Client: A tryptophan wedged between a glycine and a proline stands out in this site. It belongs to the target, a carboxymuconolactone decarboxylase family protein from the Terrabacteria group: MTDKTRSIVTISSLISGGNLEQLDHHLQFAKQNGVTKEEVADIITHLAFYVGWPKAWSAFNKAKDIWK

The starting antibody Fv is: VH: QVQLVQSGPEVKKPGASVKVSCKASGYTSTNLFISWVRQAPGQGLEWLGWIDLYDGGANYAQKFQGRVTMTTDTSTSTASMELRSLRSDDTAVYYCARVNANVSFDEGTMDGPYFDPWGQGTLVTVSS VL: DIQMTQSPVSLSASVGDRVTITCRASQSILIALNWYQQKPGRAPKLLIYYTSKLHTGGPSRFSGRGSETEFSLTISSLQPEDFATYYCQQQYDTSATFGQGTKLEIK

Backbone model:
């Protein structure tokens, strides 16, 4: 598993579980590992259909300051 | 712009099944979710479920769990909904609709979700 | 399931009137509410999303407000083309639940 793939798995788990305390750190780490803003937008949009839109909005609000 | 074109009207007897198709065109993204909604004559809108056109992942409304199956054919960009064990109260217009959502970090916006566009509707009549 | 209850079920009004339609959710949905307009024989059409955001190209006489469990749609000055059925829809969880509709008729 690449560092990028590992980060995608981690942020997806945190978003799905609603664990916002750790999410900010792992979003920053995912960016460092090469997750692009297009990719994180796709991840958040895709997850929203499975975990609900409030969790997607929370993830978006944390991510928007990290990916400009 | 996305367009959704549905299959033609159906007449069925109680106990039969019906399959309604919805062909999508004019999209450039693999992120395409299709929702199914029905409307009985003189009644309101009732959601049946949605399907991810890309991978066939589906989520069904609890009322229809066990009677509905949604499938995709990615080679033809077509979503299908099958409703089994039909009853006369399943008579309705069945709509497909795209679940639209747009996340943009450049604009700092998350638009959606909402249903836009809708297909033209497919009348399914269940009569003995 | 989150239940959405609209009131009134039907409403008669005249061109130029200000009307308000309400929608109540069985639990908090924050601001995750859409409004659709449907004319007879036609598919529904998105009007407002996120409680208050007017869909592109929609008439500015339509406005939405609310939060949590109580929401309303207001038409500031009715036009002849506004006579239709209006549906609220929650978008909070992974399902989509519609209100039963409000039919707006010409007096």
């Amino acid at each position: 598993m690449t560092d990028k793939t590992r980060s995608i798995v981690t942020i997806s788990s945190l978003i799905s579980g609603g664990n916002l305390e750790q999410l900010d750190h792992h979003l920053q780490f995912a960016k460092q590992n090469g997750v692009t803003k297009e990719e994180v937008a796709d991840i958040i949009t895709h997850l929203a259909f499975y975990v609900g839109w409030p969790k997607a909005w929370s993830a978006f609000n944390k991510a928007k300051d990290i990916w400009k | 712009q996305v367009q959704l074109v549905q299959s033609g009207p159906e007449v069925k007897k109680p106990g039969a099944s019906v399959k309604v198709s919805c062909k999508a065109s004019g999209y450039t993204s693999t992120n395409l979710f299709i929702s199914w909604v029905r409307q009985a004559p003189g009644q309101g809108l009732e959601w049946l479920g949605w399907i991810d056109l890309y991978d066939g992942g589906a989520n069904y409304a609890q009322k229809f769990q066990g009677r509905v199956t949604m499938t995709t054919d990615t080679s033809t960009s077509t979503a299908s909904m099958e409703l089994r064990s039909l009853r006369s109260d399943d008579t309705a217009v069945y709509y497909c609709a795209r679940v639209n959502a747009n996340v943009s970090f450049d604009e700092g916006t998350m638009d959606g979700p909402y249903f836009d566009p809708w297909g033209q509707g497919t009348l399914v009549t269940v009569s003995s | 399931d989150i239940q959405m209850t609209q009131s009134p079920v039907s409403l008669s009004a005249s061109v130029g009137d200000r009307v308000t339609i309400t929608c109540r959710a069985s639990q908090s949905i924050l601001i995750a509410l859409n409004w659709y307009q449907q004319k007879p024989g036609r598919a529904p059409k998105l009007l407002i999303y996120y409680t208050s955001k007017l869909h592109t190209g929609g008439p500015s006489r339509f406005s939405g407000r609310g939060s949590e469990t109580e929401f309303s749609l207001t038409i500031s000055s009715l036009q002849p083309e506004d006579f239709a059925t209006y549906y609220c829809q929650q978008q909070y969880d992974t399902s989509a639940t519609f209100g039963q509709g409000t039919k707006l008729e010409i007096k």

Consultant: Every structure and binding outcome here is a computed prediction, not a measurement. That tryptophan is W53, on a largely helical surface. I label antibody residues heavy or light and leave target residues unlabelled, numbering each chain sequentially.

Client: Is heavy G108N a gain or a loss for binding?

Consultant: Seemingly neither; a predicted wash. Glycine and asparagine at this CDR-H3 position both only graze F60 and K64, so the starting design remains the current lead.

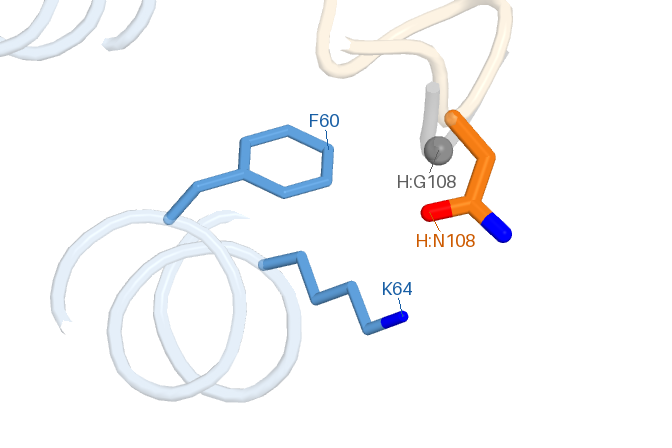
Heavy G108N beside F60 and K64, with the old side chain gray, the new one orange and target residues blue. Here and below, any dashes link polar atoms that lie close in one sampled model; the text goes by what most predictions agree on, which may be fewer bonds.

Client: How would you describe the impact of heavy F33Y?

Consultant: Negligible, the predictions say. In CDR-H1, phenylalanine rests against F49 and Y50. Tyrosine keeps F49 and trades Y50 for a hydrogen bond to H46, while heavy N31 gains one to D42. The changes may cancel.

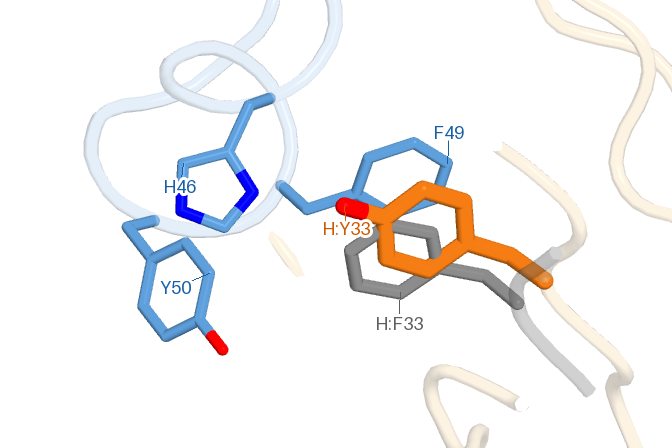
Heavy F33Y with H46, F49 and Y50.

Client: Do heavy G57S and heavy S104L make the binder stickier?

Consultant: No, about equally sticky as modelled. Before and after, the first position skims Y50 and the second F60. Elsewhere, the heavy G108 backbone gains a hydrogen bond to K64, and heavy M110 leaves A56.

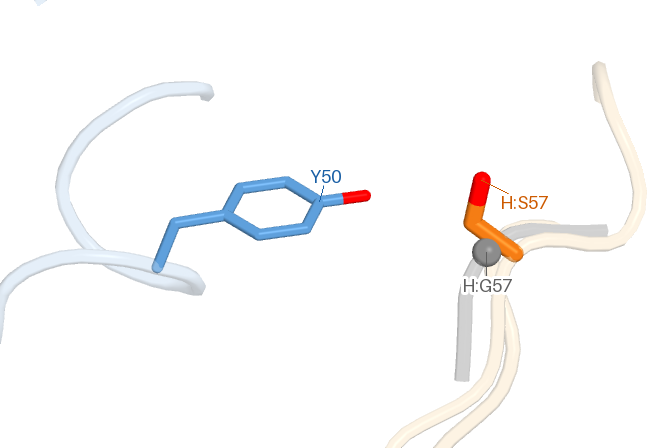
Heavy G57S near Y50.

Client: Does heavy N31I improve affinity?

Consultant: Yes, predicted affinity improves. This CDR-H1 asparagine hardly reaches T45, whereas isoleucine lies against D42, T45 and H46. Even polar residues offer carbon surfaces, which a branched hydrophobic side chain plausibly covers better. This becomes the current lead.

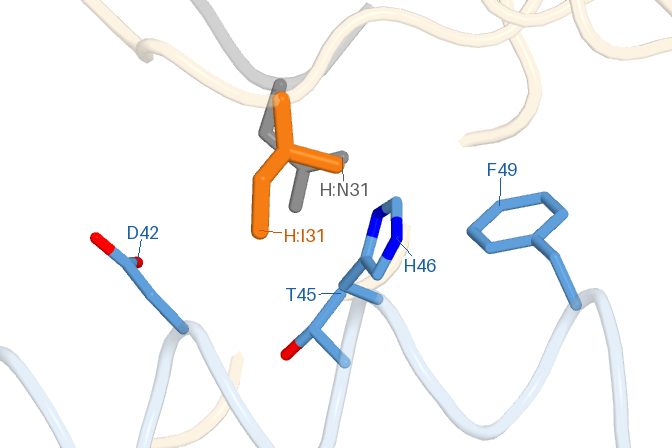
Heavy N31I with D42, T45, H46 and F49.

Client: Does it bind better with heavy M110Y?

Consultant: No, it is predicted to bind worse. The CDR-H3 methionine nestles among W53, A56, W57 and F60. Tyrosine loses A56, and heavy F105 loses W67. A rigid ring probably fits this hollow less well than a flexible chain.

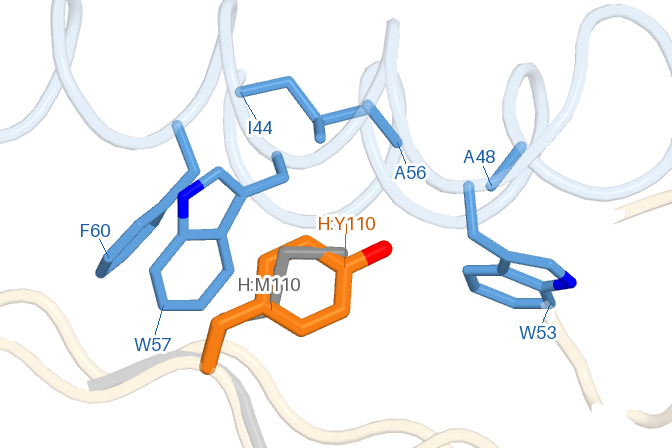
Heavy M110Y with I44, A48, W53, A56, W57 and F60.

Client: Is heavy D106E worse than the current lead?

Consultant: No, they are computed to be comparable. Aspartate forms a salt bridge with K37; the longer glutamate finds no lasting partner. Heavy F105 also loses V40, while heavy G108 gains its bond to K64. The bridge appears dispensable.

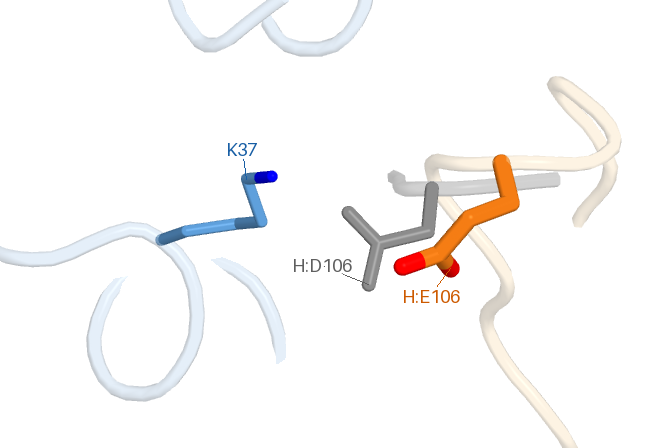
Heavy D106E near K37.

Client: Are heavy F33K and light D93G together a gain or a loss?

Consultant: A predicted gain. Lysine keeps F49 but gives up Y50. In CDR-L3, aspartate brushes G52 and W53, and glycine also brushes A48. Heavy M110 gains T45 and a backbone hydrogen bond to W57, and heavy G108 bonds to K64, although heavy I31 loses D42 and heavy V103 loses A41. Neither substitution can take the credit from this design alone. Both enter the current lead.

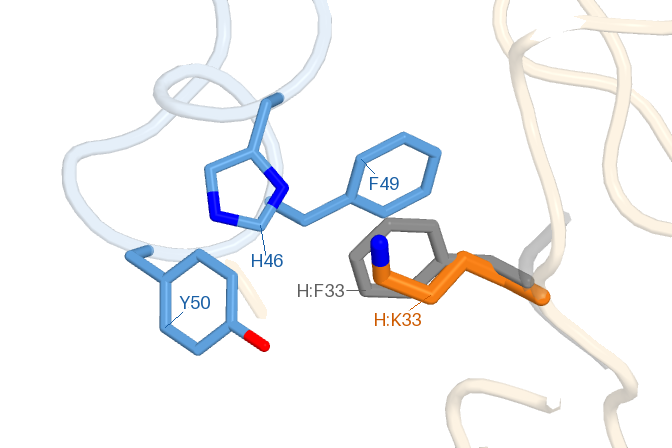
Heavy F33K with H46, F49 and Y50.

Client: What is the impact of the reversal, heavy K33F?

Consultant: Positive, according to the predictions. Lysine touches only F49, while the ring recovers Y50, suggesting that this aromatic pair favors an aromatic partner. Heavy I31 regains D42 and H46, and heavy T30 hydrogen-bonds to D42.

This becomes the current lead. It differs from the heavy N31I design only by light D93G, so the earlier gain points to that glycine. Its own faint contacts don't explain why; removing a charge or freeing the backbone may let the loops settle.

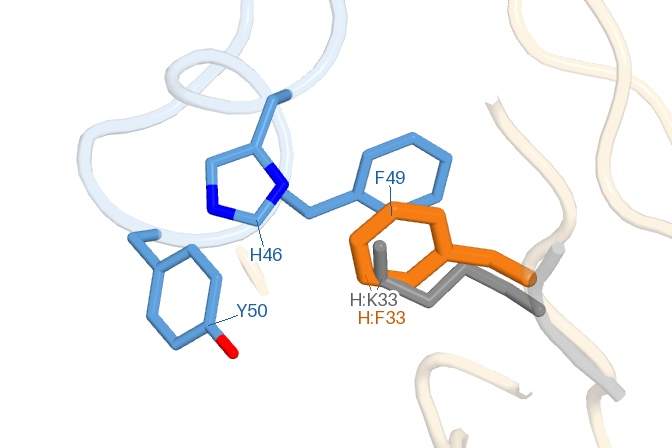
Heavy K33F with H46, F49 and Y50.

Client: Does heavy D106E make this lead stickier?

Consultant: No, predicted stickiness is about equal. Aspartate now only grazes K37, so little is forfeited when glutamate makes no stable contact. Heavy F105 loses A63, and the current lead stands.

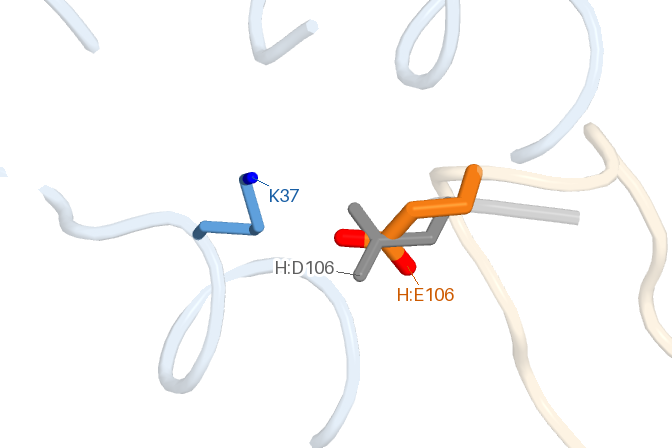
Heavy D106E beside K37.

Client: Does heavy M110A improve affinity?

Consultant: No, predicted affinity drops sharply. Methionine now spans I44, T45, W53, A56, W57 and F60. Alanine keeps only F60 and the backbone bond to W57, and heavy G108 loses its bond to K64. A methyl group presumably leaves the hollow largely empty.

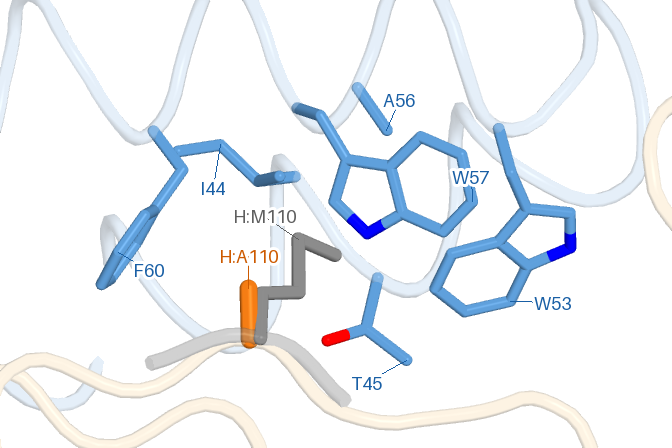
Heavy M110A with I44, T45, W53, A56, W57 and F60.

Client: Is binding better with heavy F105L and heavy G108N?

Consultant: No, far worse as modelled. The CDR-H3 phenylalanine reaches K37, V40, A41, F60, A63, K64 and W67; leucine misses V40, A41 and W67. Asparagine lacks glycine's backbone bond to K64, and heavy T30 and I31 lose D42 and H46, respectively. This design cannot separate the substitutions' effects.

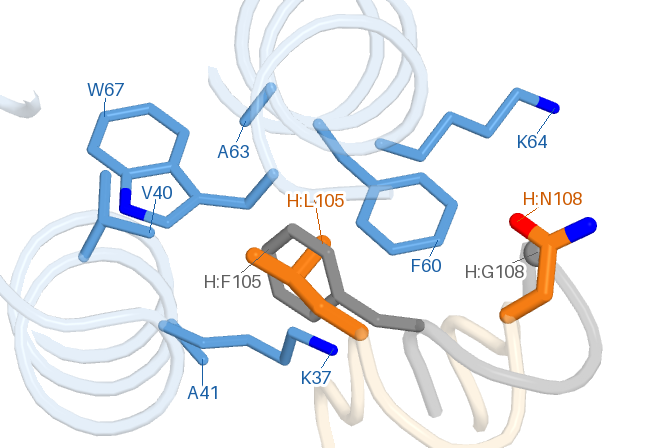
Heavy F105L and heavy G108N with K37, V40, A41, F60, A63, K64 and W67.

Client: Are heavy G108N and heavy M110A together worse than the current lead?

Consultant: Yes, predicted to be much worse. The bond to K64 goes, and alanine again packs only against F60. Light Y50 gains a hydrogen bond to W57, without rescuing the design. Heavy M110A is costly enough alone that asparagine need not be to blame.

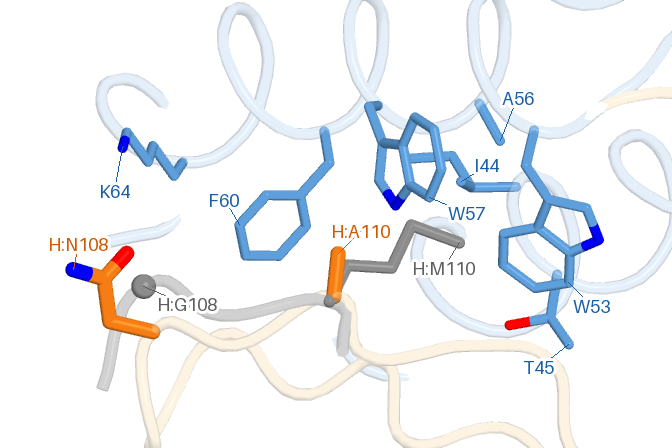
Heavy M110A and heavy G108N with I44, T45, W53, A56, W57, F60 and K64.

Client: Gain or loss for heavy F105L with heavy M110A?

Consultant: A large predicted loss. Leucine keeps W67 here but misses V40 and A41, while alanine retains only F60, losing even the backbone bond to W57. Shrinking both side chains probably leaves the hydrophobic surface around F60 poorly covered.

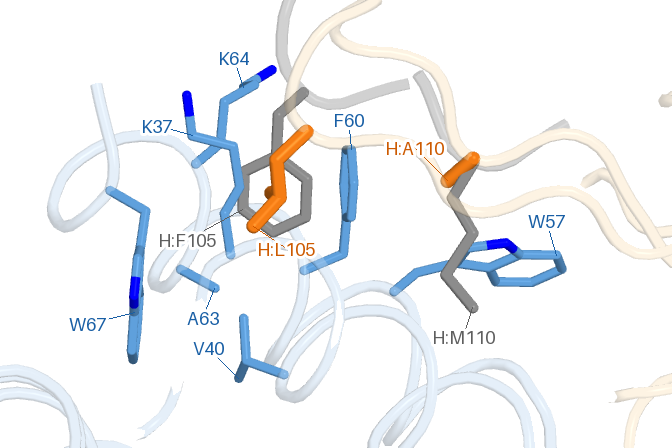
Heavy F105L and heavy M110A with K37, V40, W57, F60, A63, K64 and W67.

Client: How do heavy A101V and heavy T109R affect binding?

Consultant: Very negatively, the predictions indicate. Valine adds T45 to alanine's contact with W53, and arginine, like threonine, scarcely meets F60. But heavy M110 loses T45 and its bond to W57, and heavy G108 its bond to K64. Either substitution might unseat CDR-H3.

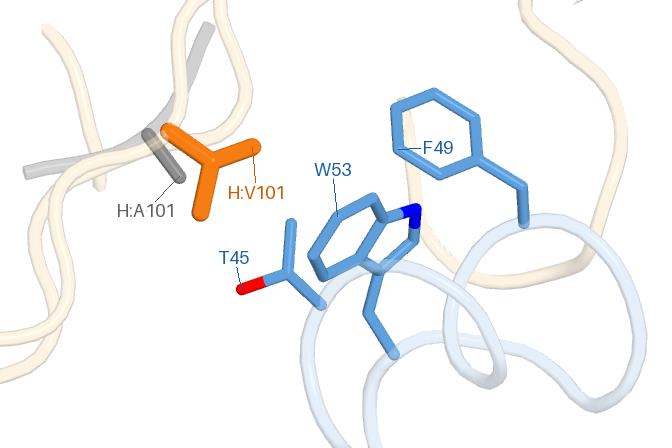
Heavy A101V with T45, F49 and W53.

Client: Do heavy F33Y and light Y50K make it stickier?

Consultant: No, far less sticky as computed. Heavy Y33 again exchanges Y50 for a bond to H46, and heavy T30 and I31 lose D42 and H46, respectively. In CDR-L2, lysine still lies against W57, but without tyrosine's ring. Heavy F33Y was neutral earlier, which casts suspicion on the lysine, though the background has since changed.

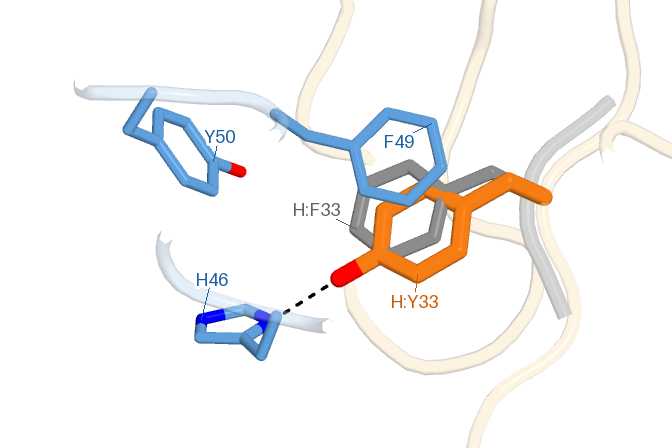
Heavy F33Y among H46, F49 and Y50.

Client: Does affinity improve with heavy I31Y and heavy M110F?

Consultant: No, modelled affinity falls steeply. Tyrosine keeps isoleucine's contacts with D42 and H46 and adds a hydrogen bond to the D42 backbone. Phenylalanine meets the same residues as methionine, but the backbone bonds to W57 and K64 disappear. A ring may displace the loop, consistent with heavy M110Y, although heavy I31Y could contribute.

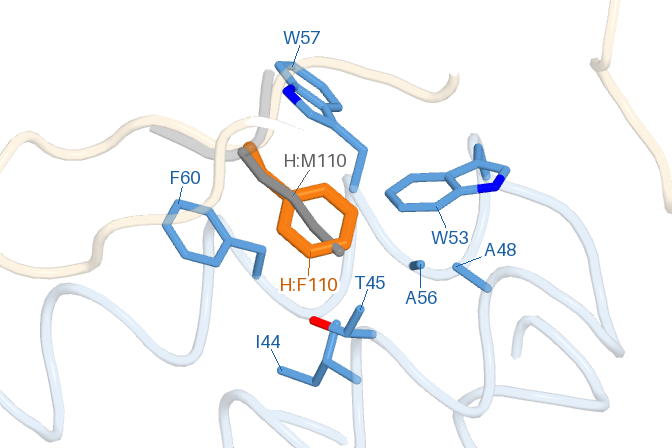
Heavy M110F with I44, T45, A48, W53, A56, W57 and F60.

Client: Does it bind better with heavy F105L alone?

Consultant: No, much worse in the predictions. Leucine loses phenylalanine's contacts with V40 and W67, and heavy T30 and I31 again lose D42 and H46. Hydrophobicity alone seems insufficient; this patch apparently needs the ring's breadth.

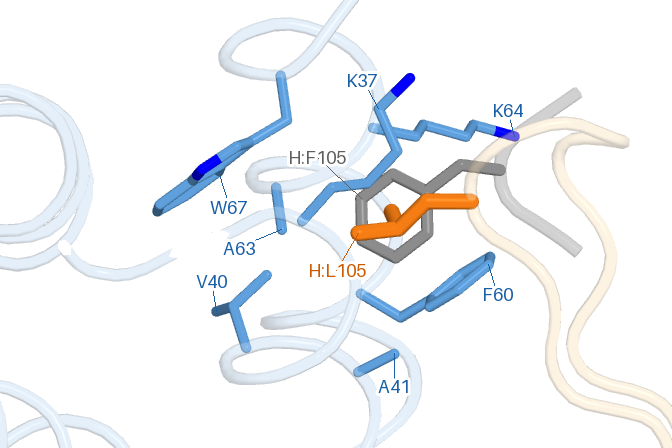
Heavy F105L with K37, V40, A41, F60, A63, K64 and W67.

Client: Is heavy F33L with light Y92F worse than the current lead?

Consultant: Yes, predicted to be far worse. Leucine keeps F49 but loses Y50, and heavy T30 and I31 lose their hold on D42 and H46. Light F92 preserves tyrosine's packing against P54 and W57 and its backbone bond with W53. The contacts implicate the leucine, but neither substitution is isolated.

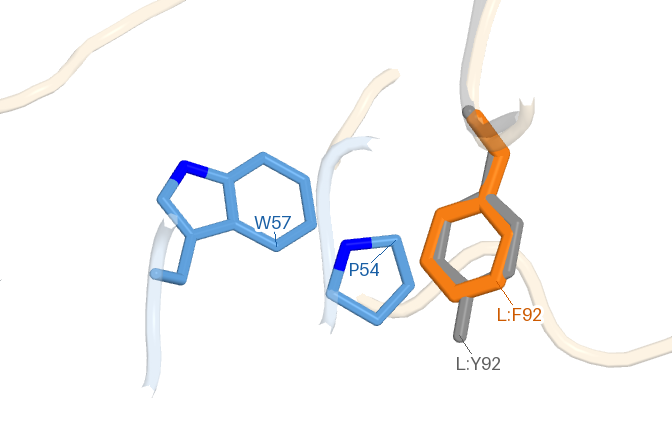
Light Y92F with P54 and W57.

Client: Which design is best overall?

Consultant: The one carrying heavy N31I and light D93G, with heavy F33 restored. It is predicted to bind far better than the start, with a confidently modelled interface: VH: QVQLVQSGPEVKKPGASVKVSCKASGYTSTILFISWVRQAPGQGLEWLGWIDLYDGGANYAQKFQGRVTMTTDTSTSTASMELRSLRSDDTAVYYCARVNANVSFDEGTMDGPYFDPWGQGTLVTVSS VL: DIQMTQSPVSLSASVGDRVTITCRASQSILIALNWYQQKPGRAPKLLIYYTSKLHTGGPSRFSGRGSETEFSLTISSLQPEDFATYYCQQQYGTSATFGQGTKLEIK

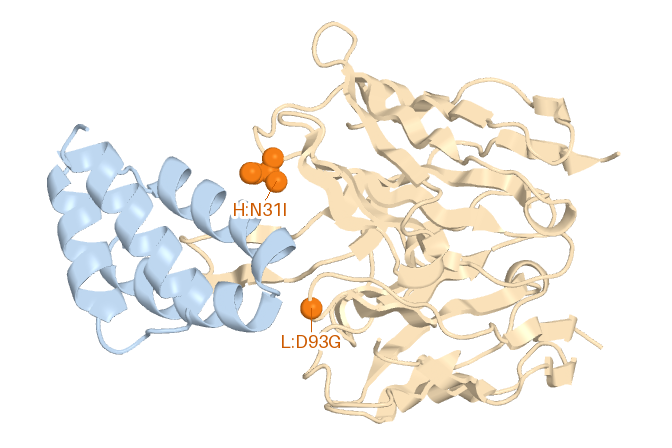
The final complex, with the target pale blue, the binder pale orange and side chains that differ from the start as orange spheres.

Client: What does this target want from a binder?

Consultant: The predictions favor close hydrophobic fit, led by CDR-H3: flexible methionine at heavy 110 among W53, W57 and F60, and a broad phenylalanine at heavy 105 reaching from V40 to W67. They also favor isoleucine at heavy 31 against D42 and H46, an aromatic ring at heavy 33 against F49 and Y50, and glycine at light 93. Heavy W50 and light Y50 and Y92 supply further aromatic contacts, though none is varied alone.

They argue against alanine or tyrosine at heavy 110, leucine at heavy 105 and lysine at heavy 33. The salt bridge to K37 seems optional, and extra hydrogen bonds do not appear to make up for lost packing.